Nanobody design against Methyltransferase-like protein 23

The target, Methyltransferase-like protein 23: MYVWPCAVVLAQYLWFHRRSLPGKAVLEIGAGVSLPGIVAAKCGAEVILSDSSELPHCLEMCRQSLEMNNLPRVRVVGLTWGHVCPDLLALPPQDIILASDVFFEPEDFEDILTTVYFLMQKNPKVQLWSTYQC

The starting nanobody, numbered sequentially along its chain: EVQLVESGGGLVQPGGSLTLSCAASGFTFDDYAMAWYRQAPGKKRELVAYIISVGITNYMKSVKGRFTISRDNAKNSVYLQMNSLRAEDTAVYYCAAPLLIKLLIYWGQGTLVTVSS

Here is the predicted structure of the unmutated complex.
């Protein structure tokens, strides 16, 4: 089966909808390479990139990607899925949550959905834009 | 109708260079990511490189530093500059466009690259 990388799929979707993004608060979870979040930021969204606080290499990848794309003002935040931590509590309400390939391991599903549920309490109209690949 | 037409394939010696071109039509080229895939005999088709609308690129590990993907939106074209070619780069190379709004991936017919003495 020939498929596009999930990050490219989500980035293209963001680009197609680019006229609706200026001023929107966007959080990418499990950002890694951060392609969707970088595209959203280039389209005028107020973006925060996040990955596990226990994965410093992934957080560093986010920072390097931002620097390479001239986006030094975009925040990178460590979050632990399934836990209500101070950094999660401090986040402003989000309009869109981006999640590319985060629903891969079944044991993470509950933790990811718990974090999304908390973000919904901050903004009940928040949208989850996600890609999933078996 | 969507059309992707590859060109520039051929026979080249190890260490040589080729430029592949893909002319696209039938869609709003500027709005979409473009990619090159390749398929060696008896192998699965694999992603070689992609370029998205804002110009960000990505490459498979074995070609990084040797291949460069680029696009010319004025000419509705995407290119693959292949340098320092190796025998394992021998494959049919395909241009691809993921028109996700229609839930379709469009492929060209492919262009053969042979790296051999």

All structures and binding outcomes here were predicted by computation, and none was measured.

1. Tyr50→Phe/Ser53→Thr/Ala96→Val removed a hydroxyl from the binder's CDR2 loop and added branched side chains to CDR2 and CDR3. The starting design could not be placed reliably on the target, so the old residues had no assignable contacts. Introducing these changes gave a decline in predicted binding. The variant's placement was also uncertain, which left the decline unexplained, and the starting design was kept.

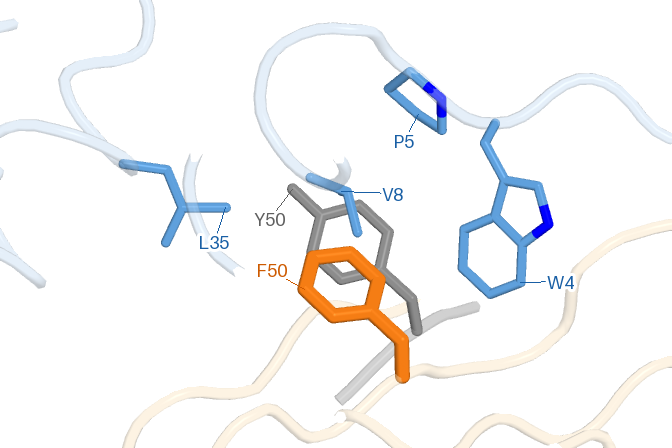
Tyr50→Phe, with the old side chain in gray, the new one in orange, and target Trp4, Pro5, Val8 and Leu35 in blue. In every panel, a dashed line is a polar contact in that particular model; only those that persist from model to model count as bonds in the text.

2. Asp30→Ser/Ile56→Trp/Leu99→Ile took a negative charge out of CDR1, put a large ring into CDR2 and moved a side-chain branch in CDR3. What the old residues touched was unknown. In this variant, the modelled association with the target was weaker than in the starting design. No dependable binding geometry emerged to show why, and the changes were dropped.

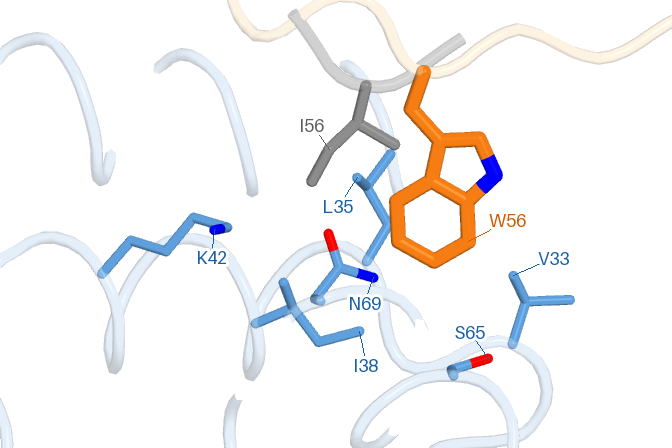
Ile56→Trp, shown with target residues including Leu35, Ile38, Lys42 and Asn69.

3. Asp31→Leu/Met34→Trp/Ala35→Ile made CDR1 bulkier and more hydrophobic, at positions with no established partners on the target. The predicted verdict was an impaired binder relative to the starting design, which was retained. Residue 34 usually points into a nanobody's core, so tryptophan may have strained the loop, but there were no trustworthy contacts to support an explanation.

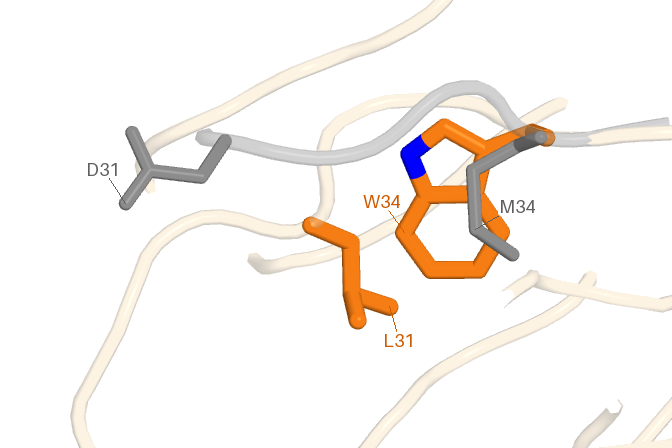
Asp31→Leu/Met34→Trp, with the old binder laid onto the new pose and no target residue near enough to draw.

4. Tyr50→Phe/Val54→Ala/Pro98→His trimmed two CDR2 side chains and replaced a rigid CDR3 proline, none of which had defined contacts. This variant was predicted to be a weaker binder than the starting design and was set aside. Its position on the target remained unresolved. Tyr50→Phe had now appeared in two unfavorable variants, but always with other changes, so it could not be blamed alone.

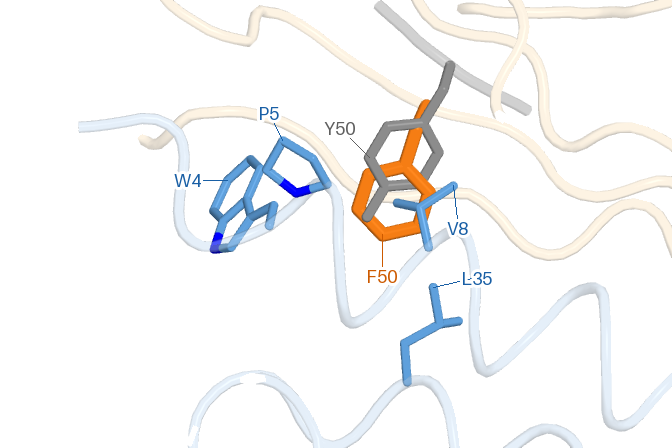
Tyr50→Phe, shown with target Trp4, Pro5, Val8 and Leu35.

5. Ser53→Leu/Ile56→Gly/Ala97→Val redistributed hydrophobic bulk within CDR2 and enlarged a residue at the base of CDR3. The partners of the old side chains were undetermined. Engineered into the starting design, these changes loosened predicted binding and were not carried forward. The modelled complex was too uncertain to supply a reason.

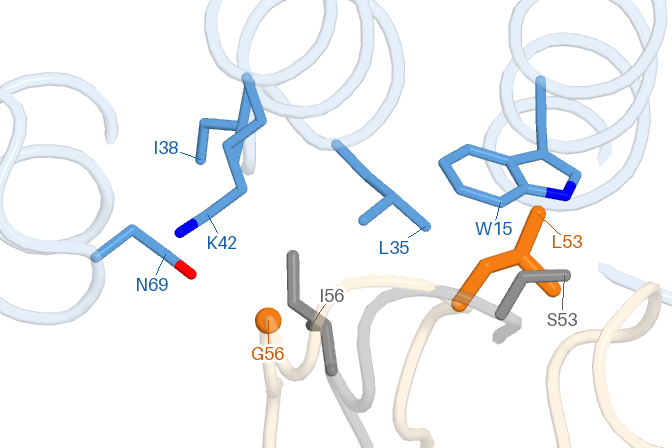
Ser53→Leu/Ile56→Gly, shown with target Trp15, Leu35, Ile38, Lys42 and Asn69.

6. Asp31→Val/Ser53→Leu/Ile101→Met replaced polar residues in CDR1 and CDR2 with hydrophobic ones and put a more flexible side chain in CDR3, again with no known contacts beforehand. Assessed against the target, the variant showed a loss in computed affinity, so the starting design stayed. Added hydrophobic surface had not produced a well-defined complex, and the cause of the loss remained open.

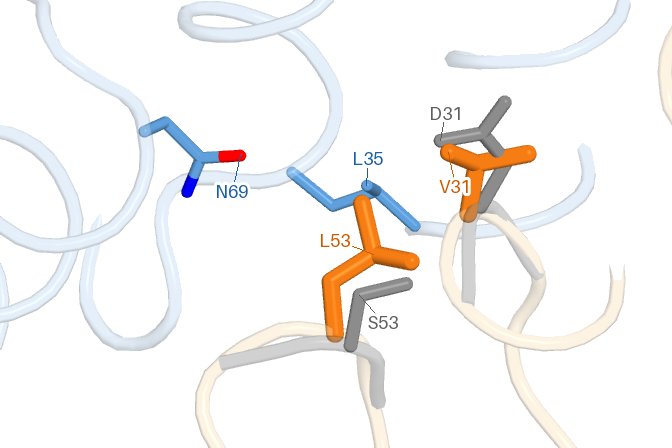
Asp31→Val/Ser53→Leu, with the old binder laid onto the new pose and target Leu35 and Asn69 drawn.

7. Tyr32→Asn/Tyr50→Thr/Ile105→Val exchanged aromatic rings in CDR1 and CDR2 for small polar groups and shortened a CDR3 side chain. None of the old residues had a reliable partner. Making these changes brought a decline in expected binding, and the starting design remained the best design so far. With neither complex clearly defined, contacts could not account for the difference.

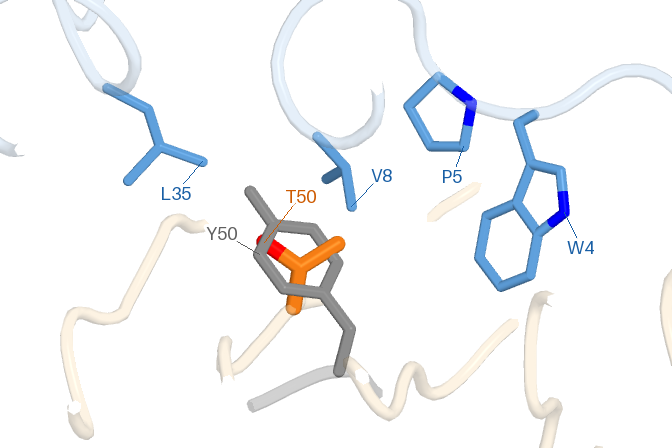
Tyr50→Thr, shown with target Trp4, Pro5, Val8 and Leu35.

8. Asp31→Glu/Ile52→Leu/Leu100→Phe lengthened an acidic side chain in CDR1, reshaped a hydrophobic one in CDR2 and added a ring to CDR3. The old residues' contacts were unknown. In this variant, the modelled association was stronger than in the starting design, and it became the best design so far. The binder now had a credible position on the target. Its Glu31 formed a salt bridge with target Arg18 and a backbone hydrogen bond with target Gln12, while its Leu52 rested against target Leu35 and its Phe100 against target Phe16. Glutamate's longer reach and the pairing of aromatic rings may both have helped, although no single change could be credited.

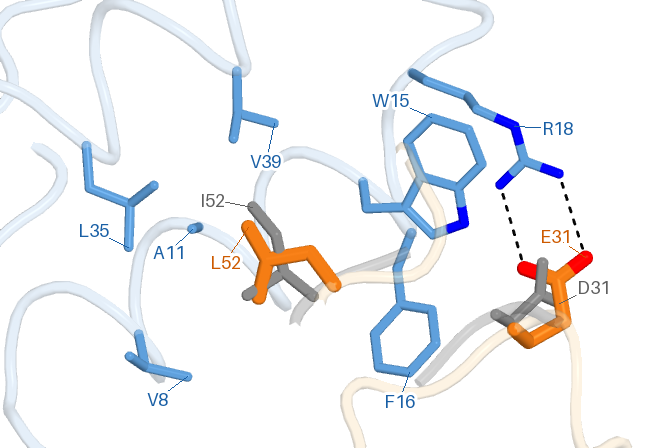
Asp31→Glu/Ile52→Leu, shown with target residues including Trp15, Phe16, Arg18 and Leu35.

9. Ala33→His/Ala35→Met/Ile56→Arg enlarged two CDR1 residues and put a positive charge in CDR2. Both alanines had touched target Trp4, and binder Ala33 also had a backbone hydrogen bond with target Gln12. Binder Ile56 had lain against target Leu35 and Lys42. The predicted verdict was a severely impaired binder compared with the best design so far, and the changes were discarded. The complex was no longer well defined. Arginine may have been repelled by target Lys42, or the larger CDR1 residues may have crowded target Trp4.

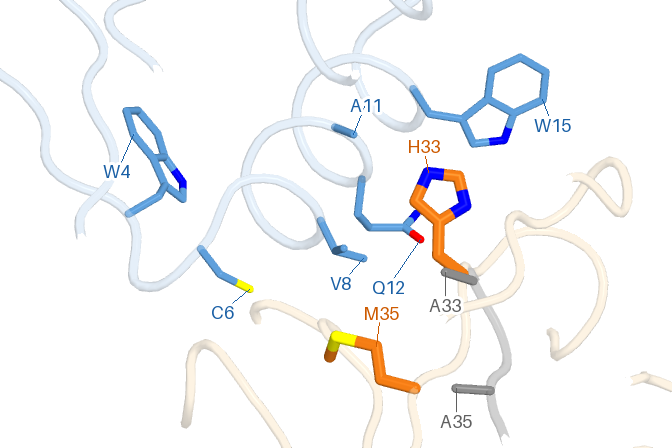
Ala33→His/Ala35→Met, shown with target residues including Trp4, Val8, Gln12 and Trp15.

10. Ala33→Leu/Ser53→Gly/Pro98→Phe altered all three loops. Binder Ala33 and Pro98 had contacted target Trp4, with Ala33 also hydrogen-bonded through the backbone to target Gln12, and binder Ser53 had sat against target Trp15. This variant was predicted to be a much stronger binder than the best design so far and took its place, keeping the changes from variant 8. Binder Leu33 packed against target Trp4 and Gln12, Phe98 met target Trp4, and Gly53 made a backbone hydrogen bond with target Gln12. The binder also shifted as a whole. Its Asp30 took over the salt bridge to target Arg18 from Glu31 and gained a backbone hydrogen bond with target Trp15, while Glu31 settled against target Phe16. Binder Ala35 left target Trp4, and binder Tyr37 lost a hydrogen bond to the backbone of target Val3. Plausibly, the larger hydrophobic side chains covered target Trp4 better while glycine let CDR2 approach the helix, but their contributions were not separated.

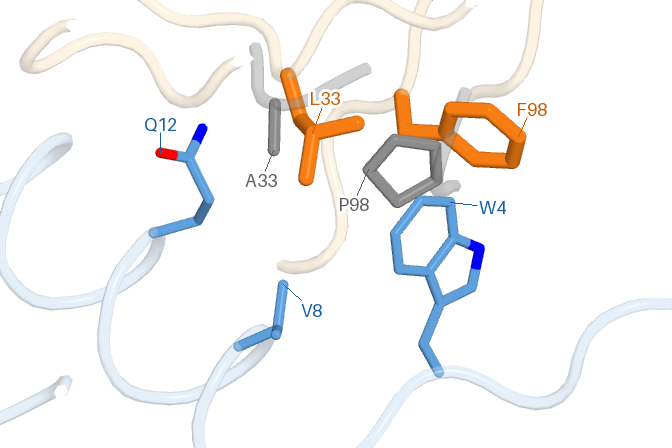
Ala33→Leu/Pro98→Phe, shown with target Trp4, Val8 and Gln12.

11. Leu33→Glu/Tyr50→Pro/Ile56→Leu changed three packing residues in CDR1 and CDR2. Binder Leu33 had touched target Trp4 and Gln12, Tyr50 had touched target Trp4 and Val8, and Ile56 had touched target Leu35 and Lys42. Built into the best design so far, these changes greatly loosened predicted binding and were rejected. No reliable placement survived. A charge beside target Trp4 would probably have been costly to bury, and proline both removed an aromatic surface and may have distorted the strand leading into CDR2.

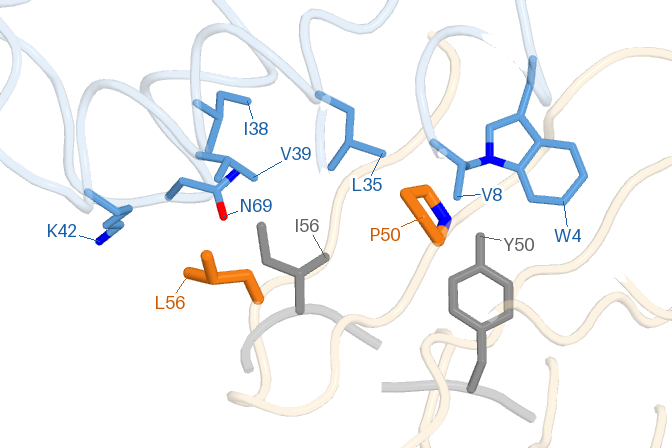
Tyr50→Pro/Ile56→Leu, shown with target residues including Trp4, Val8, Leu35 and Lys42.

12. Tyr32→Leu/Leu33→Phe/Phe98→Leu replaced a CDR1 tyrosine that had only grazed target Gln12 and swapped the leucine and phenylalanine lying against target Trp4. Binder Leu33 had also contacted target Gln12. Assessed against the target, the variant showed a large loss in computed affinity, leaving the best design so far unchanged. Its contacts could not be assigned. One reading was that the surface around target Trp4 required a particular shape at each position, so the same side chains in reversed places did not fit.

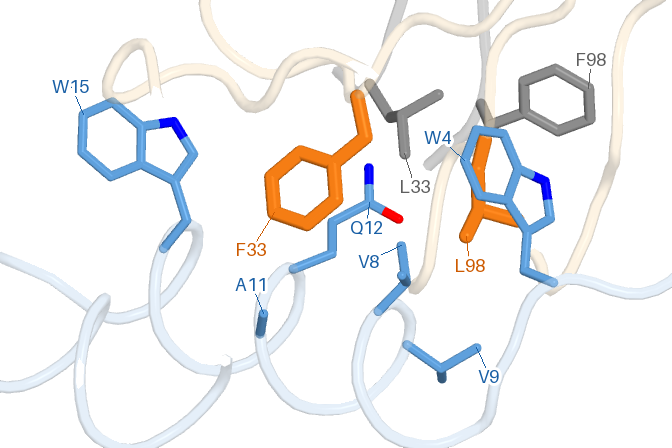
Leu33→Phe/Phe98→Leu, shown with target residues including Trp4, Val8, Gln12 and Trp15.

13. Gly53→Ser/Phe98→Leu/Phe100→Tyr restored the CDR2 serine, removed one CDR3 ring and added a hydroxyl to another. Binder Gly53 had made the backbone hydrogen bond with target Gln12, and Phe98 had touched target Trp4. Binder Phe100, in the shifted arrangement, had lain against target Trp4, Val9 and Gln12. Introducing these changes gave a steep decline in predicted binding from the best design so far, and they were not kept. The binder's position became uncertain. Phe98→Leu was shared with variant 12, suggesting without proving that this ring mattered. The tyrosine hydroxyl may also have suited its largely nonpolar surroundings poorly.

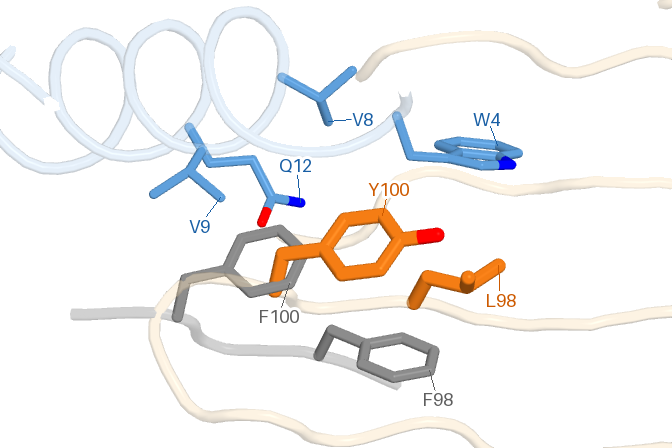
Phe98→Leu/Phe100→Tyr, shown with target Trp4, Val8, Val9 and Gln12.

14. Glu31→Met/Gly53→Val/Phe100→Leu changed one residue in each loop. Binder Glu31 and Gly53 had both made backbone hydrogen bonds with target Gln12, Glu31 had also touched target Phe16, and Phe100 had covered target Trp4, Val9 and Gln12. In this variant, the modelled association was far weaker than in the best design so far, which was retained. Binder Met31 still touched target Phe16 and Val53 met target Trp15, but neither kept its hydrogen bond. Binder Leu100 made a backbone hydrogen bond with target Gln12, yet packed only against target Trp4. Elsewhere, binder Asp30 lost its salt bridge with target Arg18, and Leu99 lost contact with target Phe16. The new interactions apparently did not repay the lost polar contacts and reduced packing.

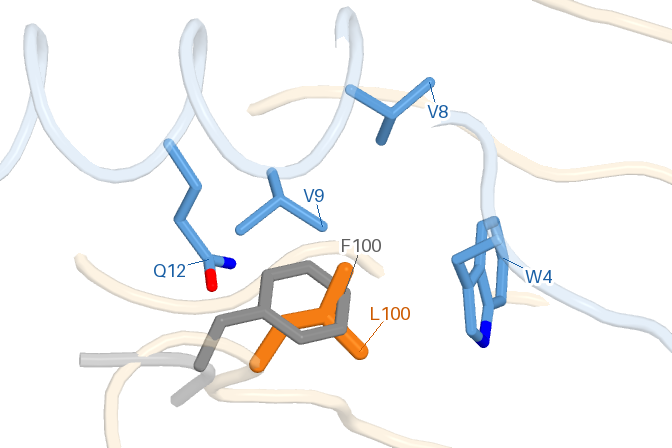
Phe100→Leu, shown with target Trp4, Val8, Val9 and Gln12.

15. Leu33→Ile/Gly53→Pro/Ile56→Val combined two conservative changes with a stiffer CDR2 backbone. Binder Leu33 had contacted target Trp4 and Gln12, Gly53 had hydrogen-bonded with target Gln12, and Ile56 had contacted target Leu35 and Lys42. The predicted verdict was a greatly impaired binder relative to the best design so far, and the changes were dropped. Binder Ile33 and Val56 kept the same partners, whereas Pro53 lay against target Trp15 without the hydrogen bond. The salt bridge from binder Asp30 to target Arg18 disappeared, and packing against target Gln12 passed from binder Phe100 to Leu99. As in variant 14, a side chain at position 53 may have displaced the neighboring loops, although that change was never tested alone.

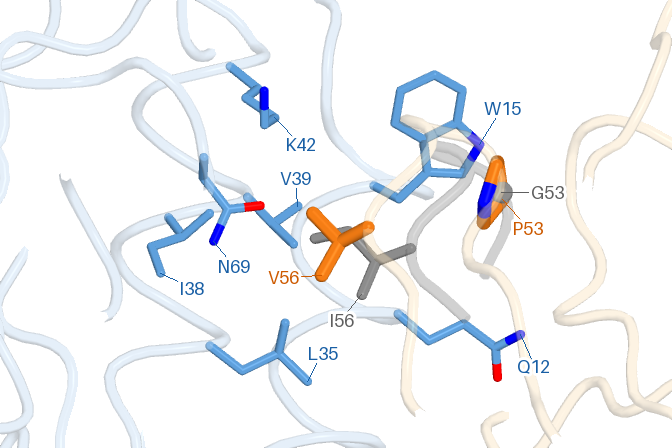
Gly53→Pro/Ile56→Val, shown with target residues including Gln12, Trp15, Leu35 and Lys42.

The best design overall was variant 10, which carried Asp31→Glu/Ala33→Leu/Ile52→Leu/Ser53→Gly/Pro98→Phe/Leu100→Phe. It had a confidently modelled interface and was predicted to bind far better than the starting nanobody.

Its sequence: EVQLVESGGGLVQPGGSLTLSCAASGFTFDEYLMAWYRQAPGKKRELVAYILGVGITNYMKSVKGRFTISRDNAKNSVYLQMNSLRAEDTAVYYCAAFLFIKLLIYWGQGTLVTVSS

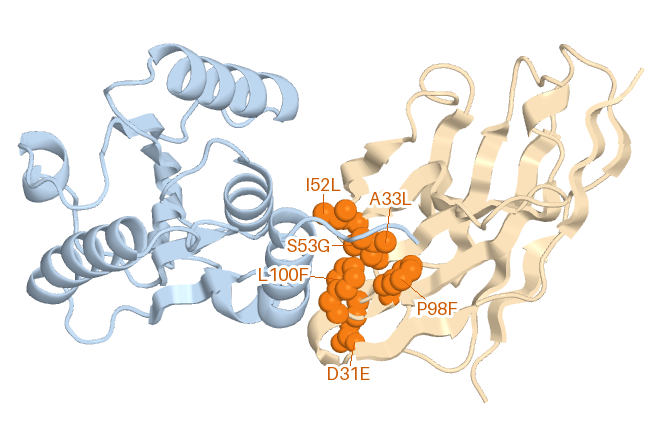
The whole final complex, with the target in pale blue, the binder in pale orange and the side chains that differ from the start as orange spheres.

The predictions favored a binder that surrounded target Trp4 with well-fitted hydrophobic and aromatic side chains: Leu33, Tyr50, Phe98, Phe100 and the framework residue Leu47. Further along CDR3, binder Leu99 and Ile101 covered target Phe16, with Ile101 also reaching target Tyr13 and His17. In CDR2, the aliphatic Leu52, Val54 and Ile56 together covered a patch that included target Trp15, Leu35 and Lys42.

For polar contacts, the predictions favored an acidic CDR1, with binder Asp30 paired to target Arg18, and backbone hydrogen bonds from binder Glu31 and Gly53 to target Gln12. Once this interface had formed, they disfavored variants with a side chain at binder position 53, a charged or aromatic residue at 33, proline at 50, arginine at 56, leucine at 98, or leucine or tyrosine at 100. Each of those changes came with others, so these cautions were inferences from combinations.